# Antibody substitutions against a dinitrogenase iron-molybdenum cofactor biosynthesis domain-containing protein

Target sequence: MRKKIAVPVDESGILDGHFGHCKYFALLDVEKTTIVNEERVTPPPHEPGVLPKWLAENGVTDVLAGGMGHKAIQIFTYNNVNVFVGAPQLSASELAQGFLNDTIEFSANYCDH

Starting antibody Fv, numbered sequentially along each chain: VH: QVQLKQSDAELVKPGASVKISCKASGYGYRRYYMHWVKQKPEQGLDWIGYILMFNGKTKYNEKFKDKVTLTADKSSSTASMHLNSLTSEDSAVYFCKRQFNFIDYWGQGTTLTVSS VL: DILMTQSHKFMSTSVGDRVSITCKASQDIENLVAWYQQKPGRSPKVLIYSAKFRHTGVPDRFTGSGSGTDFTLTISNVQSEDLTDYFCQQQYSLPLTFGVGTKLELK

Co-folded model of the target and the binder:
């Protein structure tokens, strides 16, 4: 299965815990379980609902984030983008590889009241 | 694309125990919740609880806490619900439901009949 | 526990009509409600999540609205296959709870 994984990152390429205010996104192209490309992109200005749609338009299939509110997850869901939260503070490639190898645990979703 | 296959209908005696299984296929991720829901004929739906497939963490509706145990085998993508000390009040259709983000998929249901 | 109330257990309609099914939560649940369709002998099927978002493959004639405590599922241009059961579910807090359902019948 082909995937495009998005990770919000800081200037050093490490996961930024602030999905809505990160400086960059790392976009990683995946074939089966192999990362075949990685690029860093600057998101558009941060406005409600803009980031999820923009990422979907860039072909993103999966987002790995530290945290994310249910309103953003609702928009990602509508655009057929899978969201995984609770990602540890690692580089985008380390996170993506751990995600693909099923070795990194992600936190419970918005429904955990 | 995602399919949930539940174990066959069960006819059991009061006081017995039963295990109902639910196997997910079609998509390989194990980072979803498997919920269980009870439906009696011509009645509403009762949420039983969930298990997080990746790590086996559970949450139970308090009204089922002493009746139900949820388990998961992530290597086979199979969740199981164990019901103990069965009575006629446990006769129902039981559904598993895979939930990830705001999307869910339901199993076909397993009819449990508890009869003396 | 959050009570989900569907005030009409039965509603009569005709093919081609517009019908609205309501659901009221016992407290503010933001937009965290889903709508399900269930045909006899079948499992539920999600139509709407988060009050207004259609699940993939759900026809445009199904629309959801509302927030807070009052929610509505509207079916425009009712089709014969739509004459079945509909219920809401809150996803705001555990235990998750369902409305008892509304059966849509032929007038």

All structures and substitution effects were computed, not determined by experiment.

## Heavy K to Y at position 59 and F to I at 100; light S to K at 50

This variant had far lower predicted affinity than the parent sequence. Heavy F100 had packed against target N82 and F84, and light S50 had hydrogen-bonded to target Q74, while heavy K59 had no stable contact. No reliable pose emerged to explain the loss.

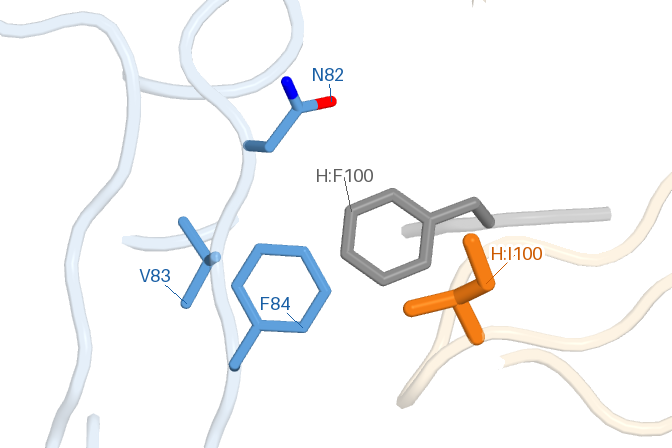
Heavy F to I at position 100 beside target N82, V83 and F84, with the old side chain gray, the new orange and the target blue. These views use one predicted model apiece and draw its polar contacts as dashes; the text goes by what most predictions agree on, which may be fewer bonds.

## Heavy Y to R at position 50, F to N at 100 and F to H at 102

These substitutions produced much looser predicted binding than the parent sequence. Heavy F102 had rested on target I73, Q74 and T77. Making both phenylalanines polar may have cost hydrophobic packing, although the complex could not be modelled confidently.

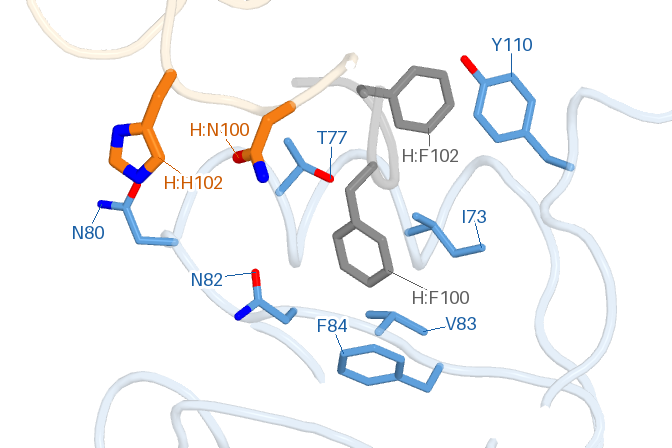
Heavy F to N at position 100 and F to H at 102, overlaid on the parent pose near target I73, T77 and F84.

## Heavy Y to F at position 27, R to N at 30 and N to Y at 101

Following these substitutions, predicted binding was severely impaired. Heavy Y27 had touched target M1, heavy R30 had paired with target D102, and heavy N101 had hydrogen-bonded to the target V83 backbone. Tyrosine may have been too bulky for that last site, but the pose was uncertain.

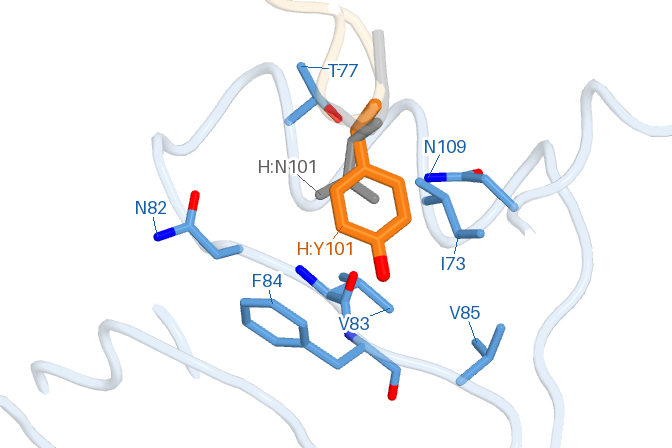
Heavy N to Y at position 101, overlaid on the parent pose near target I73 and V83.

## Heavy Y to F at position 27, Y to D at 29 and N to P at 101

This variant had much lower predicted affinity, again without a dependable pose. Heavy Y29 had packed against target K3, F84 and F99, a largely nonpolar surface probably unsuited to aspartate. Proline also lacks the hydrogen-bond donors of heavy N101.

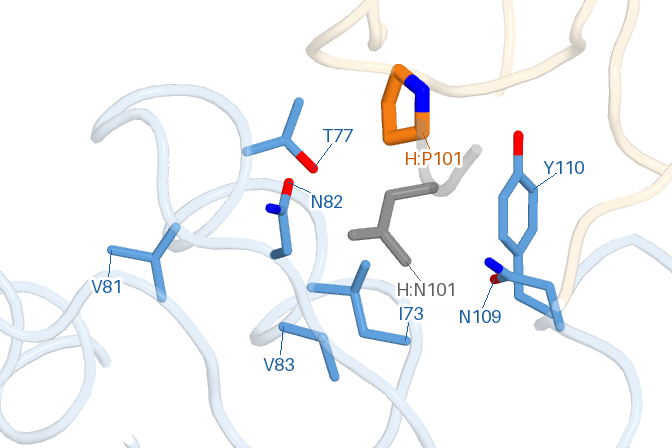
Heavy N to P at position 101, overlaid on the parent pose near target I73, T77 and V83.

## Heavy R to Y at position 31 and Q to E at 99; light Y to W at 49

These substitutions produced tighter predicted binding, and the variant became the parent sequence. Heavy Y31 gave up arginine's salt bridge to target D102, but kept the packing against target F84 and F106 and hydrogen-bonded to the latter's backbone.

Heavy Q99 had only grazed target Y110, whereas the glutamate hydrogen-bonded to it, and heavy H35 and Y50 now packed against it too. Light W49 lost a backbone hydrogen bond to target Y78 but spread its larger ring across target Q74, T77 and Y78. Any of these changes could have contributed.

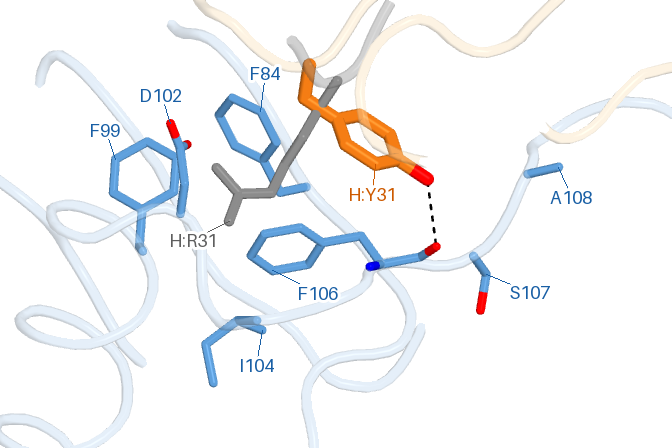
Heavy R to Y at position 31, near target F84, D102 and F106.

## Heavy Y to F at position 50, F to W at 102 and I to N at 103

Following these substitutions, the complex showed greatly impaired predicted binding. Heavy F50 still met target Y110, but heavy W102 exchanged target I73 and Q74 for H70, and heavy N103 largely lost isoleucine's contact with target T77. The fit against the target helix had probably deteriorated.

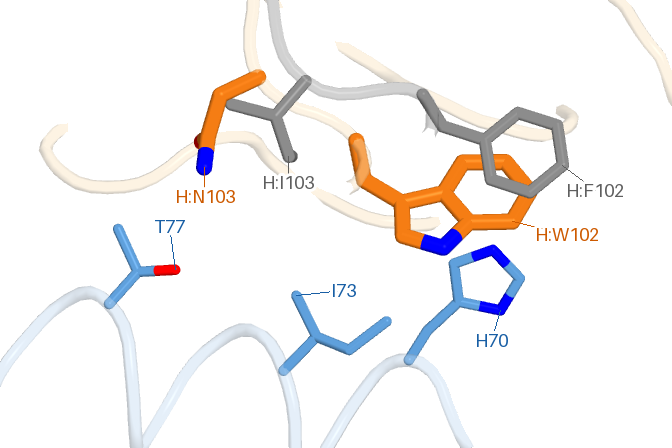
Heavy F to W at position 102 and I to N at 103 near target H70, I73 and T77, with the parent overlaid on the new pose.

## Heavy F to N at position 54; light N to H at 31 and S to G at 93

This variant had lower predicted affinity than the parent sequence. Heavy N54 retained little of phenylalanine's packing on target D102, I104 and E105. Light H31 lost the hydrogen bond to target Q74, and light G93 no longer reached target H113. The cost of each loss could not be separated.

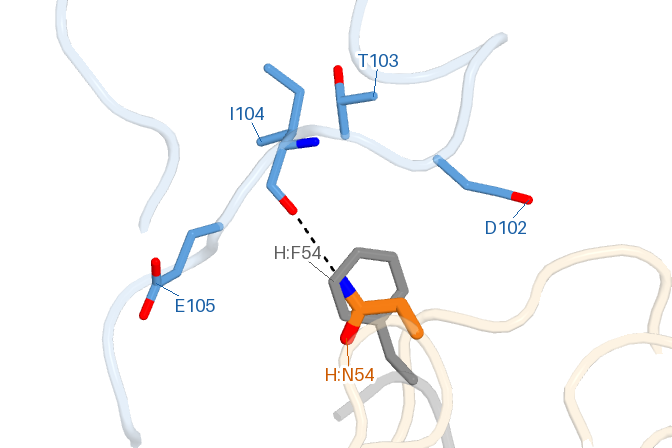
Heavy F to N at position 54, near target D102, I104 and E105.

## Heavy Y to M at position 29 and R to S at 30; light N to D at 31

These substitutions produced tighter predicted binding and were carried forward. Light D31 kept the hydrogen bond to target Q74, added one to target H70 and formed a salt bridge with target K71, suggesting that negative charge suited this helix.

Heavy S30 replaced the salt bridge to target D102 with side-chain and backbone hydrogen bonds. Heavy M29 traded tyrosine's contacts with target K3, D62, N82 and F84 for packing on target F99.

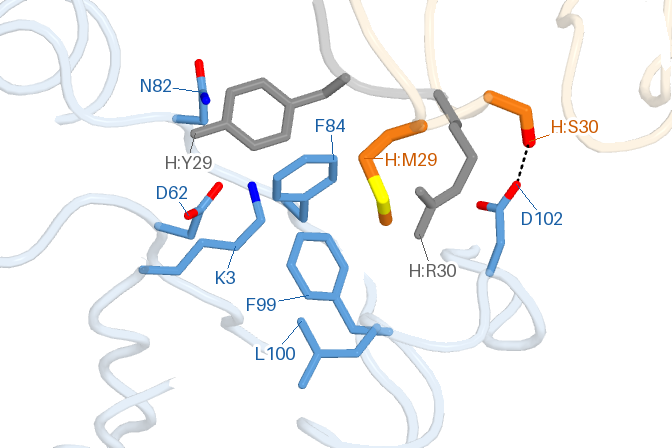
Heavy Y to M at position 29 and R to S at 30, near target K3, F99 and D102.

## Heavy Y to R at position 50; light D to I at 31 and S to P at 50

Following these substitutions, predicted binding was strongly impaired. Heavy R50 lost the packing on target Y110. Light I31 and P50 could not maintain the polar bonds to target H70, K71 and Q74, which probably left that helix face poorly matched.

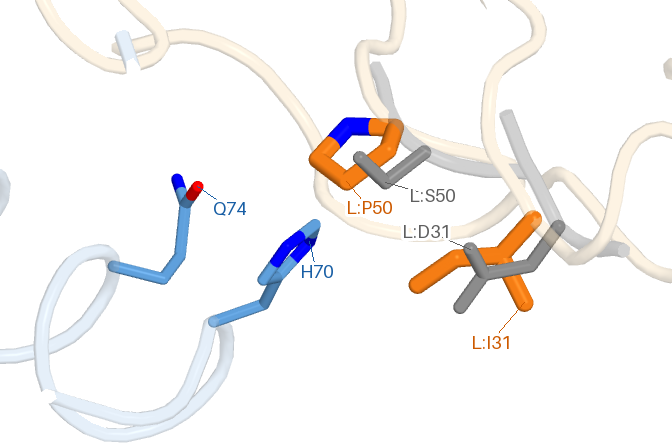
Light D to I at position 31 and S to P at 50 near target H70 and Q74, with the parent overlaid on the new pose.

## Heavy M to Y at position 29, F to S at 54 and F to L at 100

This variant had higher predicted affinity and became the parent sequence. The restored heavy Y29 packed against target K3, L100 and D102 instead of F99, which heavy Y31 now engaged. Heavy L100 kept contact with target F84 but not V83.

Heavy S54 gave up the packing on target T103, I104 and E105, so an aromatic ring there appeared dispensable. Closer engagement by the two tyrosines may have compensated.

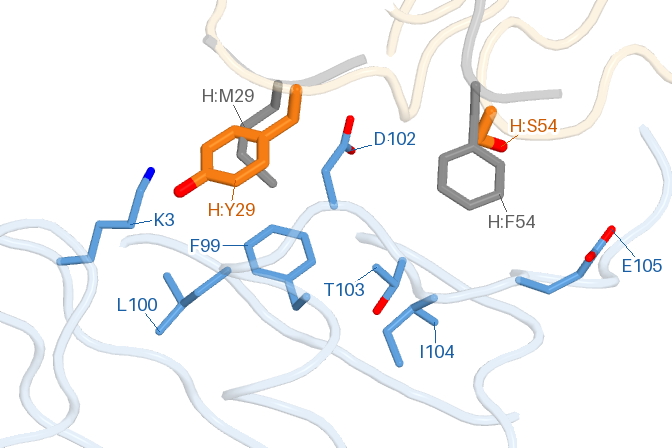
Heavy M to Y at position 29 and F to S at 54, near target K3, L100, D102 and E105.

## Heavy Y to F at position 29, Y to Q at 31 and Y to F at 50

These substitutions produced looser predicted binding than the parent sequence. Heavy F29 exchanged target D102 for F99, and heavy F50 stayed against target Y110. Heavy Q31 kept target F84 and F106 but lost the packing on target F99, D102 and I104 and the backbone hydrogen bonds to target F99 and T103, a plausible source of the decline.

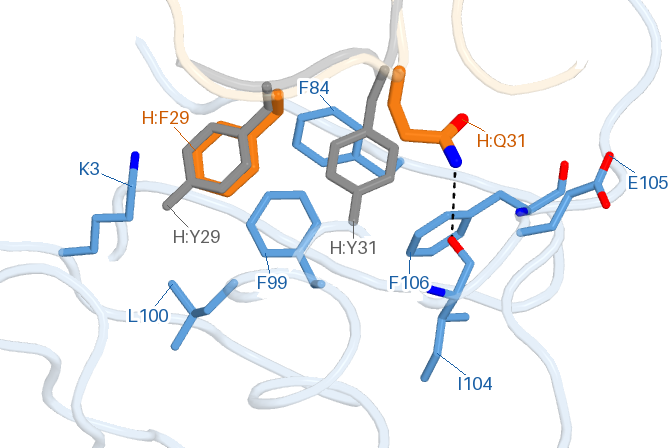
Heavy Y to F at position 29 and Y to Q at 31, near target K3, F84, F99 and F106.

## Heavy S to R at position 30 and Y to D at 33; light S to D at 50

Following these substitutions, the complex showed severely impaired predicted binding. This was despite heavy R30 regaining its salt bridge to target D102 and light D50 hydrogen-bonding to target H70 as well as Q74. Heavy D33 bonded to target N109 but abandoned target Y110, as did heavy H35. The lost packing may have outweighed the new polar contacts.

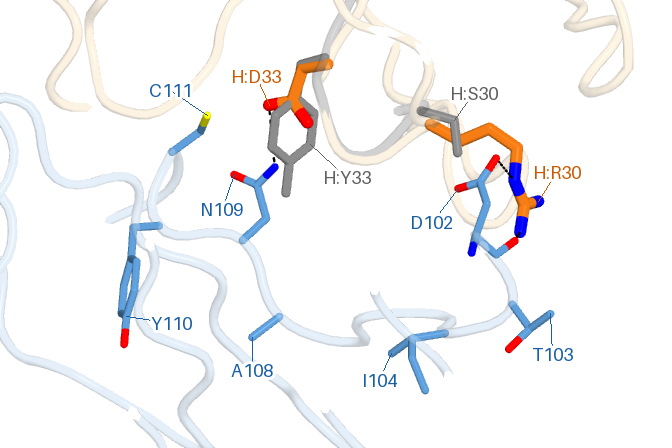
Heavy S to R at position 30 and Y to D at 33, near target D102, N109 and Y110.

## Heavy Y to N at position 27, L to N at 100 and F to D at 102

This variant had far lower predicted affinity and no trustworthy pose. Heavy Y27 had made little contact, but heavy L100 had covered target F84, and heavy F102 had covered target I73 and Q74. Polar replacements were probably ill suited to these packing roles.

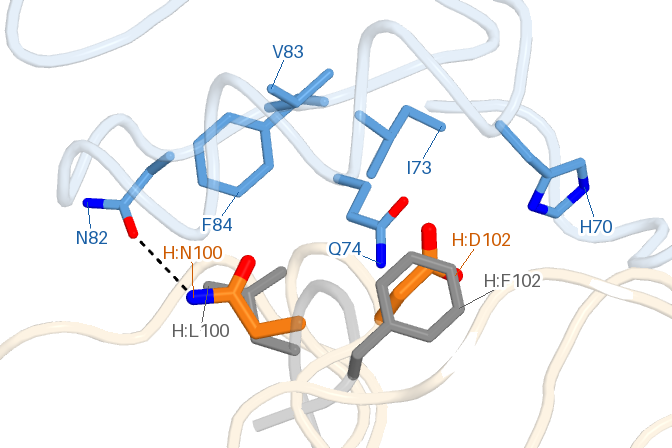
Heavy L to N at position 100 and F to D at 102, near target I73, Q74 and F84.

## Heavy S to I at position 30 and Y to N at 31; light D to I at 31

These substitutions produced much looser predicted binding. Heavy I30 touched target D102 without serine's hydrogen bonds, and heavy N31 kept only target F84 and F106 from tyrosine's broad footprint. Light I31 again lost the bonds to target K71 and Q74.

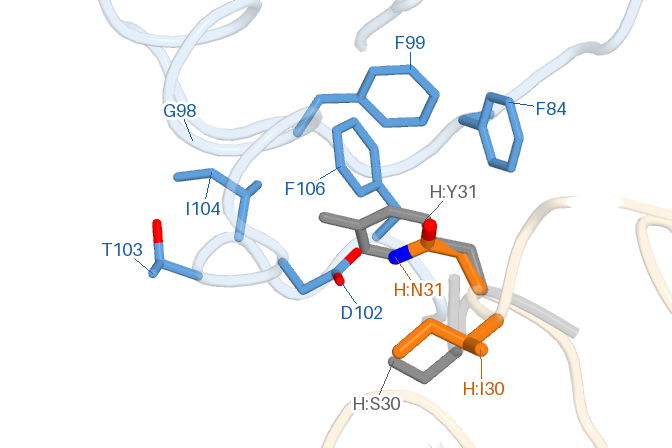
Heavy S to I at position 30 and Y to N at 31, near target F84, D102 and F106.

## Heavy S to R at position 30; light D to I at 31 and Y to V at 92

Following these substitutions, predicted binding was greatly impaired and the pose shifted. Heavy R30 replaced serine's hydrogen bonds to target D102 with a salt bridge, and light V92 left target H113 for a backbone bond with target C111. Light I31 only brushed target H70, and the lost pairing with target K71 and Q74 probably contributed.

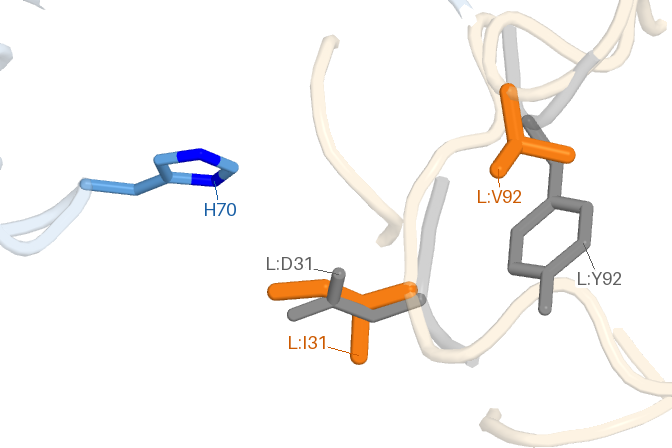
Light D to I at position 31 and Y to V at 92 near target H70, with the parent overlaid on the new pose.

## The resulting design

The best design had a confidently modelled interface and far higher predicted affinity than the starting antibody. It carried heavy S30, Y31, S54, E99 and L100 with light D31 and W49, and heavy position 29 had returned to tyrosine.

Final sequence: VH: QVQLKQSDAELVKPGASVKISCKASGYGYSYYYMHWVKQKPEQGLDWIGYILMSNGKTKYNEKFKDKVTLTADKSSSTASMHLNSLTSEDSAVYFCKRELNFIDYWGQGTTLTVSS VL: DILMTQSHKFMSTSVGDRVSITCKASQDIEDLVAWYQQKPGRSPKVLIWSAKFRHTGVPDRFTGSGSGTDFTLTISNVQSEDLTDYFCQQQYSLPLTFGVGTKLELK

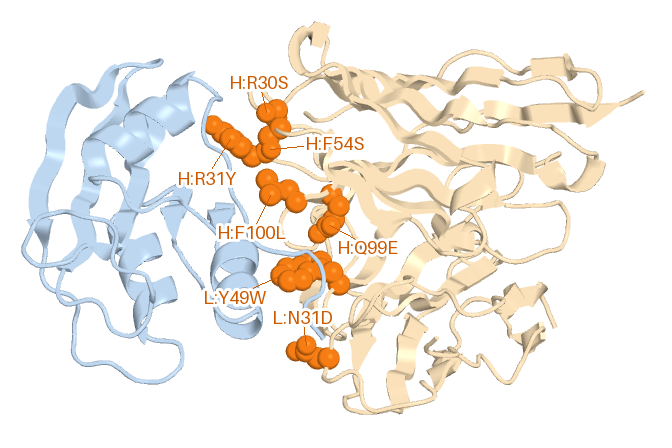
The final complex, with the target pale blue, the binder pale orange and side chains differing from the start as orange spheres.

## What the predictions favored

Because substitutions came in groups, these preferences remain inferences. Around target F84 and the stretch from F99 to F106, the predictions favored tyrosine at heavy 31, tyrosine or methionine at heavy 29, serine at heavy 30 to bond with target D102, and leucine or phenylalanine at heavy 100. Target Y110 was best enclosed by heavy Y33, H35 and Y50, with heavy E99 accepting a hydrogen bond.

The target helix favored polar partners at light D31 and S50 for target K71 and Q74. Light W49 and heavy F102 and I103 supplied packing alongside them, while heavy N101 bonded to the target V83 backbone.

The predictions disfavored variants with isoleucine at light 31, amide side chains at heavy 31, polar residues at heavy 100 or 102, or replacements for heavy N101. Extra salt bridges or hydrogen bonds did not reliably make up for lost packing.